Engineer: Which surface of the target, an autotransporter protein from Oscillatoriophycideae, does this minibinder cover?

Analyst: It covers the N-terminal stretch and neighboring helices and loops, where hydrophobic side chains lie among charged ones. None of these binders has been made or assayed, so structures and binding effects alike are predictions.

Engineer: The target sequence is: MVSNLFDLGKVPLVQGTGREAALNHFTTEHRDLLFTRINHLQTTFGSQVKIMTLDFWDSFNQLQANPARFGFSNVTEPCLVTNPVVSVCSDPDSYFFWDQLHPSTAGQRAIAAVAQSSLQSTPEPATGGAIFFVSALAFIGRMIRKNP

The starting binder is: VTLEEFVDFHIDIQARLNNGETVTKEEIKEFAGGDIELDLDSYPEEFDEEDAISGLLLPVEYEIALKLA

In silico complex, binder last:
Amino acid sequence: MVSNLFDLGKVPLVQGTGREAALNHFTTEHRDLLFTRINHLQTTFGSQVKIMTLDFWDSFNQLQANPARFGFSNVTEPCLVTNPVVSVCSDPDSYFFWDQLHPSTAGQRAIAAVAQSSLQSTPEPATGGAIFFVSALAFIGRMIRKNP
Amino acid sequence: VTLEEFVDFHIDIQARLNNGETVTKEEIKEFAGGDIELDLDSYPEEFDEEDAISGLLLPVEYEIALKLA
């Protein structure tokens, strides 16, 4: 399975910096290019390989639209604050972000659960398909680095 | 590092992790090269599939993304 990135414009580190829109745009471009690459690879391998994607971008947007539905009281602020004084929020399990960048364990679990429910298919064993996929991508990456 | 190179790297490490391989922080630093300074001292030497699922790799990729954007 291959995940994407959720919206970097929404992480606490970015809030108030003026970079919110640029990072939202960057992760949107990353998502679009990732899906284009996966579709191309899926076409190249045909029906012998099924490449499953986890849309963390969409899952995070759903979670932010209705935080209480997923058990969160705060989806914008970090539970751990280290500047200027170290503090921990009173209920870490209800905070999506652990710190300025990291989702909490509860936050990451929630994104993954929403993304998996969106697949609506019985997962194939990834071992056989992942082996083909990994080898092809690793080879392409080595070719690029050797032939700048 | 271009957006295309970053996406291709993201796919590569995800595919390797799904195959039961590990990814080292040295490999990530090598990908970033001299163009991007990464502070990975607080991260494990190796990442596995559970680390990717738990979101531990997301902040590492975010540091790269913050410098590319």
């Amino acid at each position: 399975m291959v995940s994407n990135l959720f919206d970097l414009g929404k992480v606490p580190l970015v809030q108030g910096t003026g970079r919110e829109a640029a990072l939202n745009h960057f992760t949107t471009e990353h998502r679009d290019l990732l899906f284009t690459r996966i579709n191309h690879l899926q076409t190249t391998f045909g029906s012998q390989v099924k490449i499953m994607t986890l849309d963390f971008w969409d899952s995070f947007n759903q979670l932010q639209a209705n935080p209480a539905r997923f058990g969160f009281s705060n989806v914008t602020e970090p539970c751990l604050v280290t500047n200027p004084v170290v503090s921990v929020c009173s209920d870490p399990d209800s905070y999506f972000f652990w710190d300025q960048l990291h989702p909490s364990t509860a936050g990451q679990r929630a994104i993954a659960a929403v993304a998996q429910s969106s697949l609506q298919s019985t997962p194939e064993p990834a071992t056989g398909g992942a082996i083909f996929f990994v080898s092809a991508l690793a080879f392409i990456g080595r070719m690029i680095r050797k032939n700048p | 590092v271009t957006l295309e190179e970053f996406v291709d790297f993201h796919i590569d490490i995800q595919a390797r992790l799904n195959n039961g391989e590990t990814v080292t922080k040295e490999e990530i630093k090598e990908f970033a090269g001299g163009d991007i300074e990464l502070d990975l001292d607080s991260y494990p030497e190796e990442f596995d599939e559970e680390d990717a699922i738990s979101g531990l790799l997301l902040p590492v990729e975010y540091e790269i993304a913050l410098k590319l954007a």

Substituted residues are always the binder's, and the partners they touch are the target's. What comes of Glu4 to Lys, Asn19 to Tyr and Leu58 to Met? The originals touch target Leu33, Val134 and Phe6, respectively.

Analyst: Predicted binding is essentially unchanged, so the start remains the working design. Lys4 and Met58 keep those partners, though Lys4 sits near the like charge of Arg37. Tyr19 finds no lasting contact.

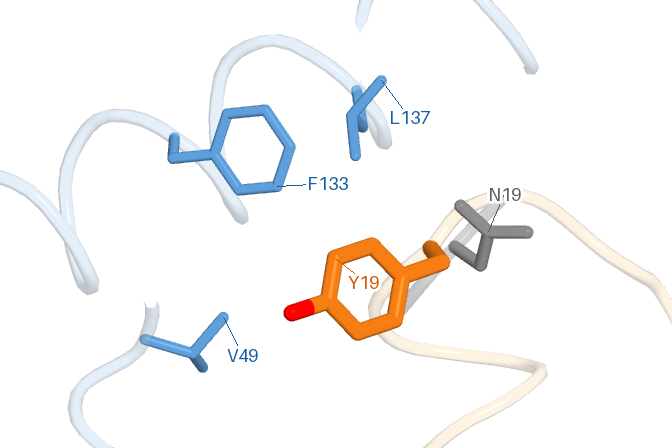
Asn19 to Tyr near target Val49, Phe133 and Leu137, with the old binder overlaid on the new pose, the old side chain gray, the new orange and target residues blue. Here and below, any dashes link polar atoms that lie close in one sampled model; the discussion ignores those that don't recur across predictions.

Engineer: What about Asp12 to Glu, Ala15 to Leu and Asn19 to Ala, in the first helix? Asp12 has no regular partner, Ala15 touches Leu137, and Asn19 touches Val134.

Analyst: Computed binding goes up, and this becomes the working design. Glu12 forms a salt bridge with Arg145, Leu15 nestles among Val2, Leu137, Ile140 and Gly141, and Ala19 meets Val134 and Ala138. Longer reach at 12 and 15 probably engages the target's C-terminal helix, though no substitution is isolated.

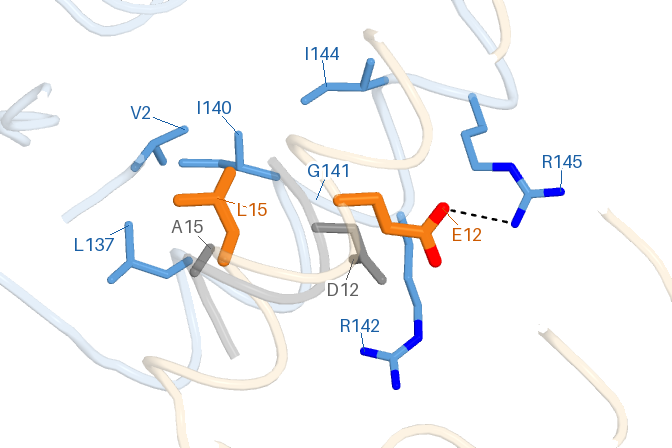
Ala15 to Leu and Asp12 to Glu, with target Val2, Leu137, Ile140 and Arg145.

Engineer: And Val7 to Ala with Leu15 to Asp? Val7 rests against His30, Leu33 and Leu34, and Leu15 occupies that hydrophobic patch.

Analyst: Predicted affinity is much lower. Ala7 only grazes the target, Asp15 disengages, and the binder shifts. Shrinking one nonpolar side chain and charging another likely sacrifices burial.

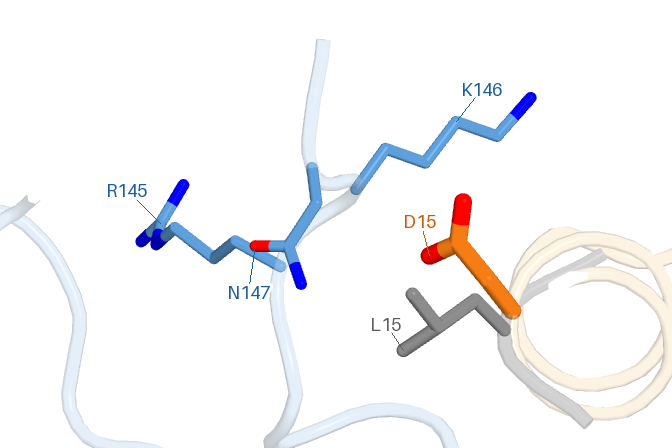
Leu15 to Asp near target Arg145, Lys146 and Asn147, with the old binder overlaid on the new pose.

Engineer: How about Leu3 to Ile, Asp8 to Ala and Pro59 to Asp? Leu3 lies along the helix bearing Phe26, Asp8 pairs with Arg37, and Pro59 touches Leu101 and His102.

Analyst: Predicted binding is reduced. Ile3 keeps its partners and Asp59 hydrogen-bonds to His102, but Ala8 cannot form the salt bridge, one plausible cost.

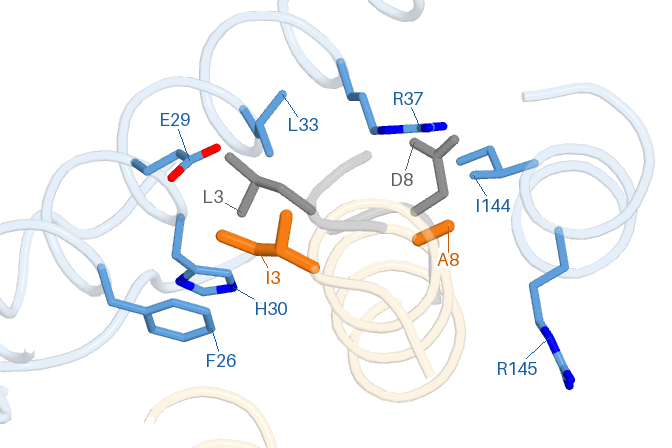
Leu3 to Ile and Asp8 to Ala, with target Phe26, Glu29 and Arg37.

Engineer: What happens with Glu12 to Asp and Leu66 to Tyr? Glu12 pairs with Arg145, while Leu66, in the fourth helix, touches target Arg19 and Leu23.

Analyst: Computed binding goes down. Tyr66 gains partners, including Leu13 and Val14, but the binder moves and Asp12 loses contact. The shorter acid may not reach Arg145.

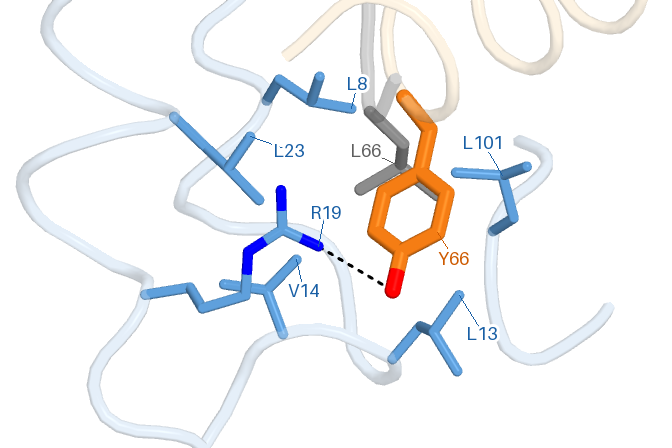
Leu66 to Tyr near target Leu13, Val14, Arg19 and Leu23, with the old binder overlaid on the new pose.

Engineer: And Leu58 to Tyr with Leu66 to Ile? Leu58 contacts target Phe6, Leu101 and His102, and Leu66 sits as before.

Analyst: Predicted affinity is about the same, so neither is kept. Tyr58 switches to Ser3 and Phe56, while Ile66 stays on Leu23 and hydrogen-bonds through its backbone to Arg19. The exchanges may balance.

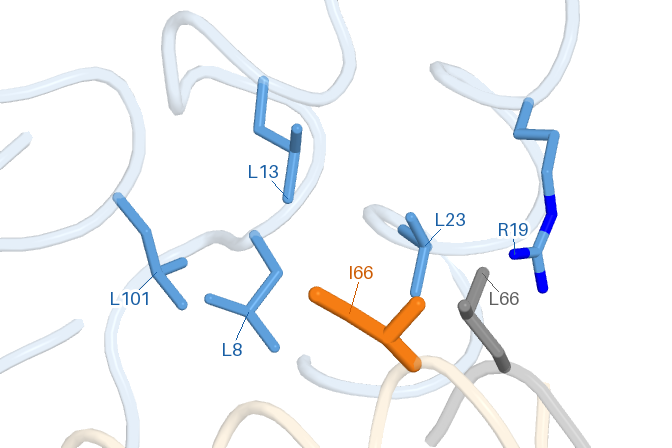
Leu66 to Ile, with target Arg19, Leu23 and Leu101.

Engineer: What of Leu15 to Met and Tyr62 to Ser? Leu15 sits by Leu137, and Tyr62 covers Leu13, Val14 and Leu101.

Analyst: This design has lower predicted affinity. Met15 leaves its patch for Phe45, and little Ser62 touches only Leu8. Either loss of packing could matter.

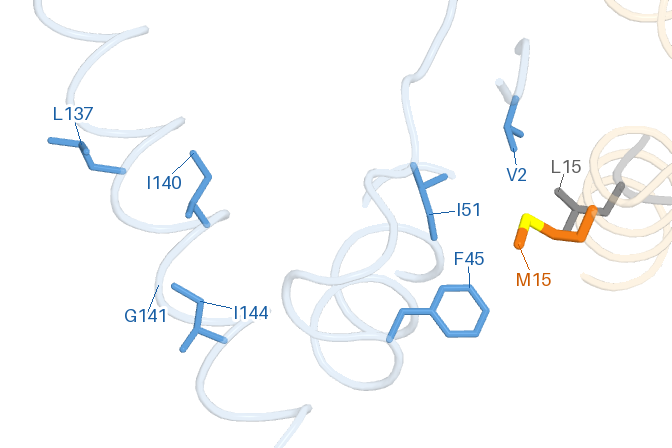
Leu15 to Met, with target Val2, Phe45 and Leu137.

Engineer: How do Leu3 to Arg and Tyr62 to Gln fare? Leu3 touches Phe26, Glu29, His30 and Leu33, and Tyr62 has those same nonpolar partners.

Analyst: Predicted binding is greatly improved, and both enter the working design. Arg3 keeps Phe26 and forms a salt bridge with Glu29. Gln62 lies against target Leu5, Phe6 and Leu8, hydrogen-bonding to the Phe6 backbone. Each combines packing with a matched polar interaction, which may explain their joint gain.

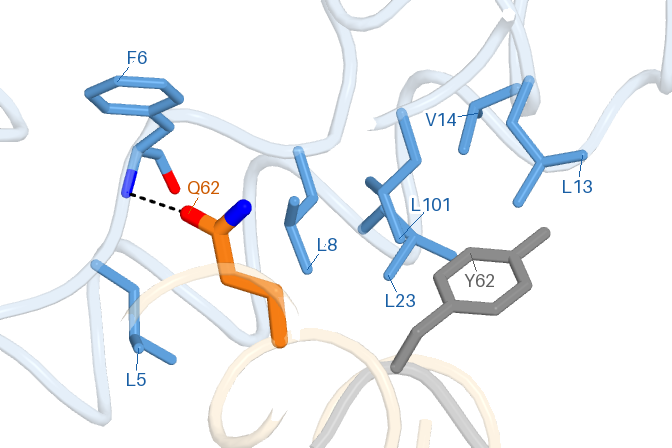
Tyr62 to Gln, with target Leu5, Phe6, Leu8 and Leu101.

Engineer: What about Asn18 to Ser with Leu66 to Ile? Asn18 touches Met1 and bonds to its backbone. Leu66 now contacts Leu8, Arg19, Leu23 and Leu101.

Analyst: Computed binding goes up, so the working design takes both. Ser18 keeps the hydrogen bond and Ile66 keeps the same partners, so the contacts don't explain the gain.

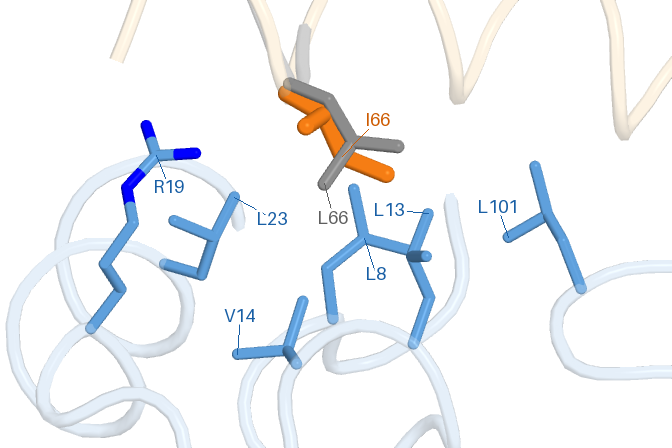
Leu66 to Ile, with target Leu8, Arg19, Leu23 and Leu101.

Engineer: And Val7 to Ile with Glu21 to Leu? Val7 meets His30, Leu33 and Leu34, while Glu21, in a loop, pairs with Arg142.

Analyst: Predicted affinity is far lower. Ile7 retains its neighbors, but Leu21 loses the salt bridge and merely brushes Val134. That loss, or crowding from the larger Ile7, may be responsible.

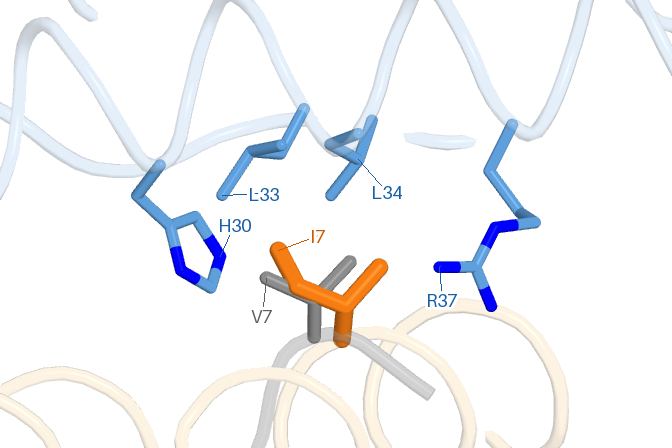
Val7 to Ile, with target His30, Leu33 and Leu34.

Engineer: What follows from Asp8 to Glu, Leu15 to Met and Arg16 to Met? Asp8 touches Arg37 and Ile144, Leu15 its usual patch, and Arg16 both Ala138 and Arg142.

Analyst: Computed binding goes down sharply. Glu8 still pairs with Arg37, but Met15 only skims the target and Met16 loses contact. Lost packing seems to outweigh any relief of repulsion between Arg16 and Arg142.

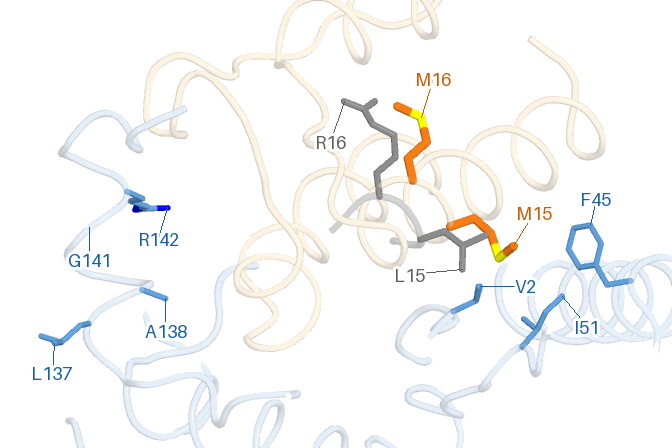
Leu15 to Met and Arg16 to Met, with target Val2, Leu137, Ala138 and Arg142.

Engineer: How about Glu21 to Asn, Ser54 to Arg and Leu58 to Pro? Glu21 pairs with Arg142, Ser54 grazes the helix around Gln108, and Leu58 now touches target Leu5, Phe6 and Phe56.

Analyst: Predicted binding is greatly reduced. Asn21 and Pro58 lose their partners, Arg54 hardly reaches Gln108, and the binder repositions. Proline may distort the fourth helix, compounding the missing salt bridge.

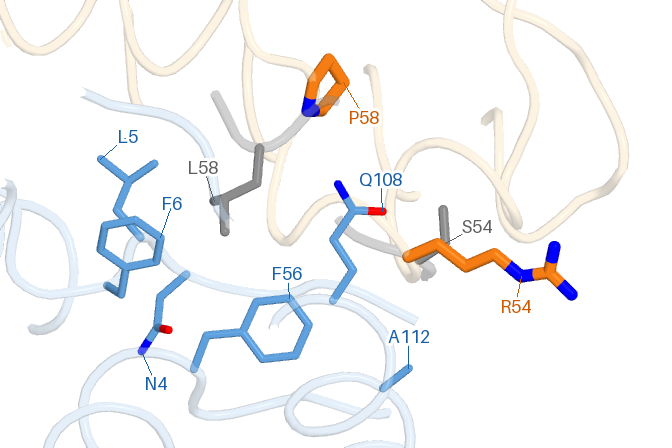
Leu58 to Pro and Ser54 to Arg, with target Leu5, Phe6, Phe56 and Gln108.

Engineer: And Asp8 to Glu with Glu12 to Asp? These acids pair with Arg37 and Arg145, respectively.

Analyst: The swap leaves predicted affinity much lower. Glu8 holds Arg37 but loses Ile144, and Asp12 again has no stable partner. Charge is conserved, so length probably matters.

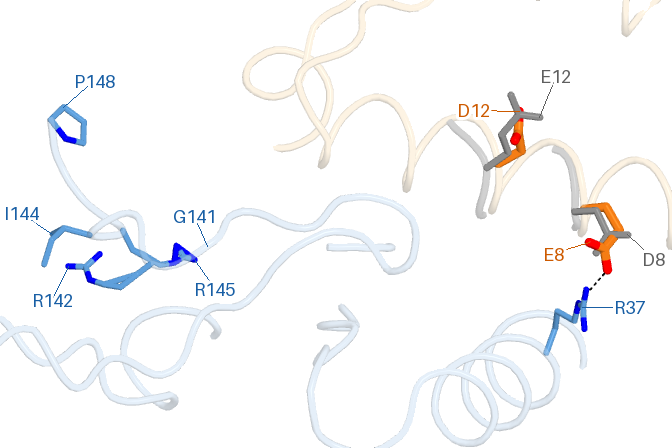
Asp8 to Glu and Glu12 to Asp, with target Arg37, Ile144 and Arg145.

Engineer: What about Ala19 to Gly and Glu21 to Asp? Ala19 touches Val134 and Ala138, and Glu21 pairs with Arg142.

Analyst: Computed binding goes down steeply, although Asp21 keeps the salt bridge. Gly19 makes only faint contact. Glycine may loosen the helix, or the shorter acid may strain the fit.

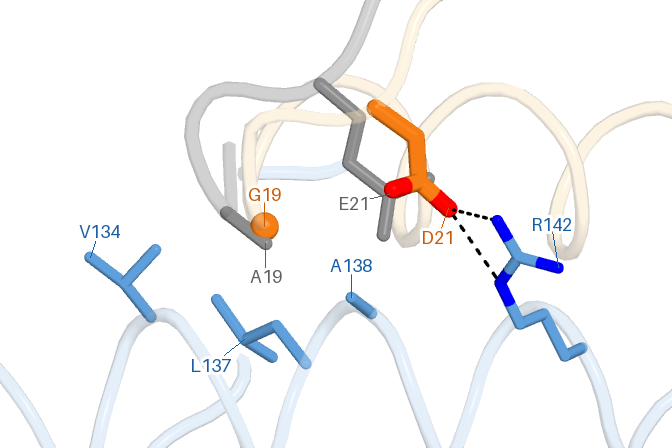
Ala19 to Gly and Glu21 to Asp, with target Val134, Ala138 and Arg142.

Engineer: How do Arg3 to Leu, Gln14 to Met and Ile53 to Lys fare? Arg3 pairs with Glu29, Gln14 touches Val2, and Ile53 brushes Ile111, Ala112 and Ala115.

Analyst: Predicted binding is strongly reduced. Leu3 still packs but lacks the salt bridge, Met14 keeps Val2, and Lys53 meets Met1. The lost charge pair is a likely contributor.

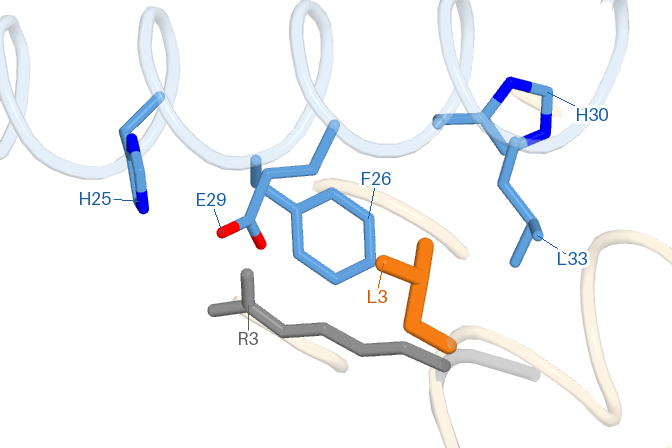
Arg3 to Leu, with target Phe26, Glu29 and His30.

Engineer: And His10 to Gln with Ile53 to Leu? His10 hydrogen-bonds to Ser3 and His30 and touches Asn4, Leu5 and Leu34, while Ile53 has only those light contacts.

Analyst: Predicted affinity holds roughly level, and the working design stays. Gln10 keeps just the His30 bond, while Leu53 settles against Ala115. That packing may compensate, or the histidine's other contacts may add little.

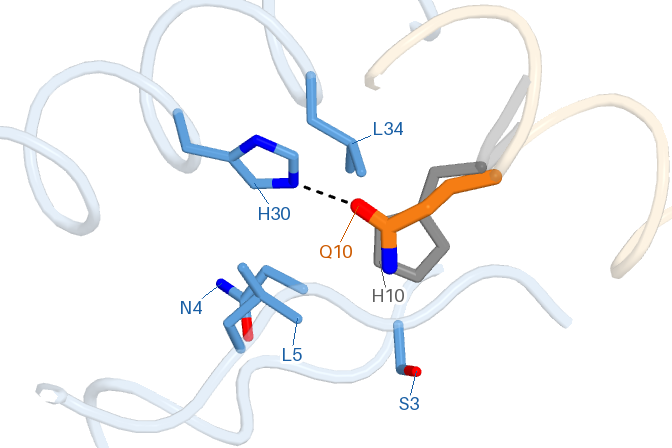
His10 to Gln, with target Ser3, Leu5 and His30.

Engineer: What of Val7 to Asn, Phe9 to Gln and Leu68 to Met? Their partners include Leu34, Arg145 and Phe26, respectively.

Analyst: Computed binding goes down a long way. Met68 keeps Phe26, but Asn7 loses Leu34 and Gln9 loses Arg145. Polar amides probably replace the nonpolar packing poorly.

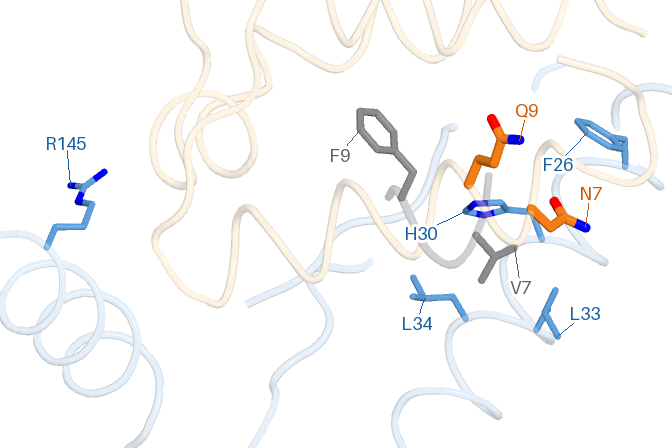
Val7 to Asn and Phe9 to Gln, with target His30, Leu33, Leu34 and Arg145.

Engineer: And Phe9 to Tyr with Leu56 to Ile? Phe9 lies against Arg145, and Leu56 grazes Gln108.

Analyst: Predicted affinity is much lower. Tyr9 loses its contact, while Ile56 still grazes Gln108. The added hydroxyl may fit poorly, or the branched isoleucine may disturb the binder's helix.

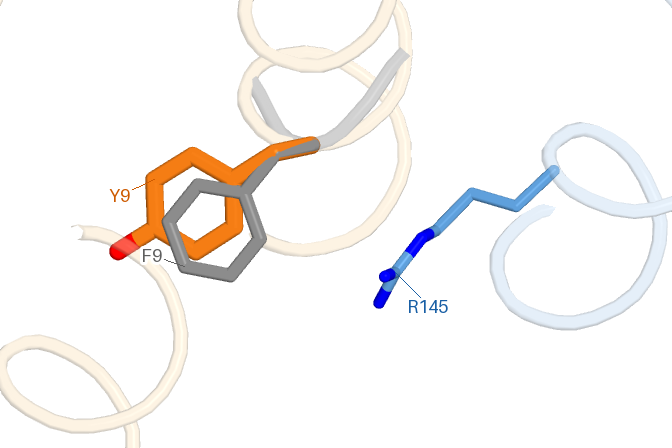
Phe9 to Tyr, with target Arg145.

Engineer: Which design is best overall?

Analyst: The working design with Arg3, Glu12, Leu15, Ser18, Ala19, Gln62 and Ile66, whose predicted binding is greatly improved over the start. Its sequence is: VTREEFVDFHIEIQLRLSAGETVTKEEIKEFAGGDIELDLDSYPEEFDEEDAISGLLLPVEQEIAIKLA

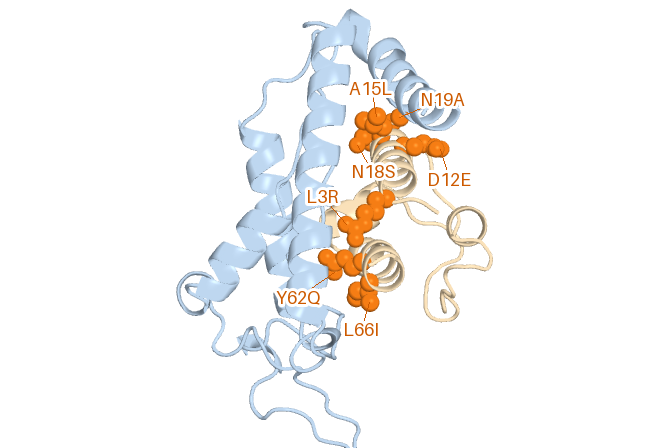
The whole final complex, with the target pale blue, the binder pale orange and side chains that differ from the start as orange spheres.

Engineer: What does this target want from a binder?

Analyst: The predictions favor nonpolar packing flanked by matched charges, though every lesson comes from grouped substitutions. On the binder's first helix, that means compact Val7 against target Leu33 and Leu34, Phe9 against Arg145, Leu15 in the Leu137 patch and small Ala19 by Val134. Binder Arg3, Asp8, Glu12 and Glu21 pair with target Glu29, Arg37, Arg145 and Arg142, respectively. Binder Ser18 and Gln62 hydrogen-bond to the target's N-terminal backbone, while positions 58 and 66 supply hydrophobic bulk.

The predictions disfavor designs that remove those charge pairs, change the acids' lengths, replace Val7 or Phe9, put Met or Asp at 15, or bring glycine or proline into the helices at 19 and 58.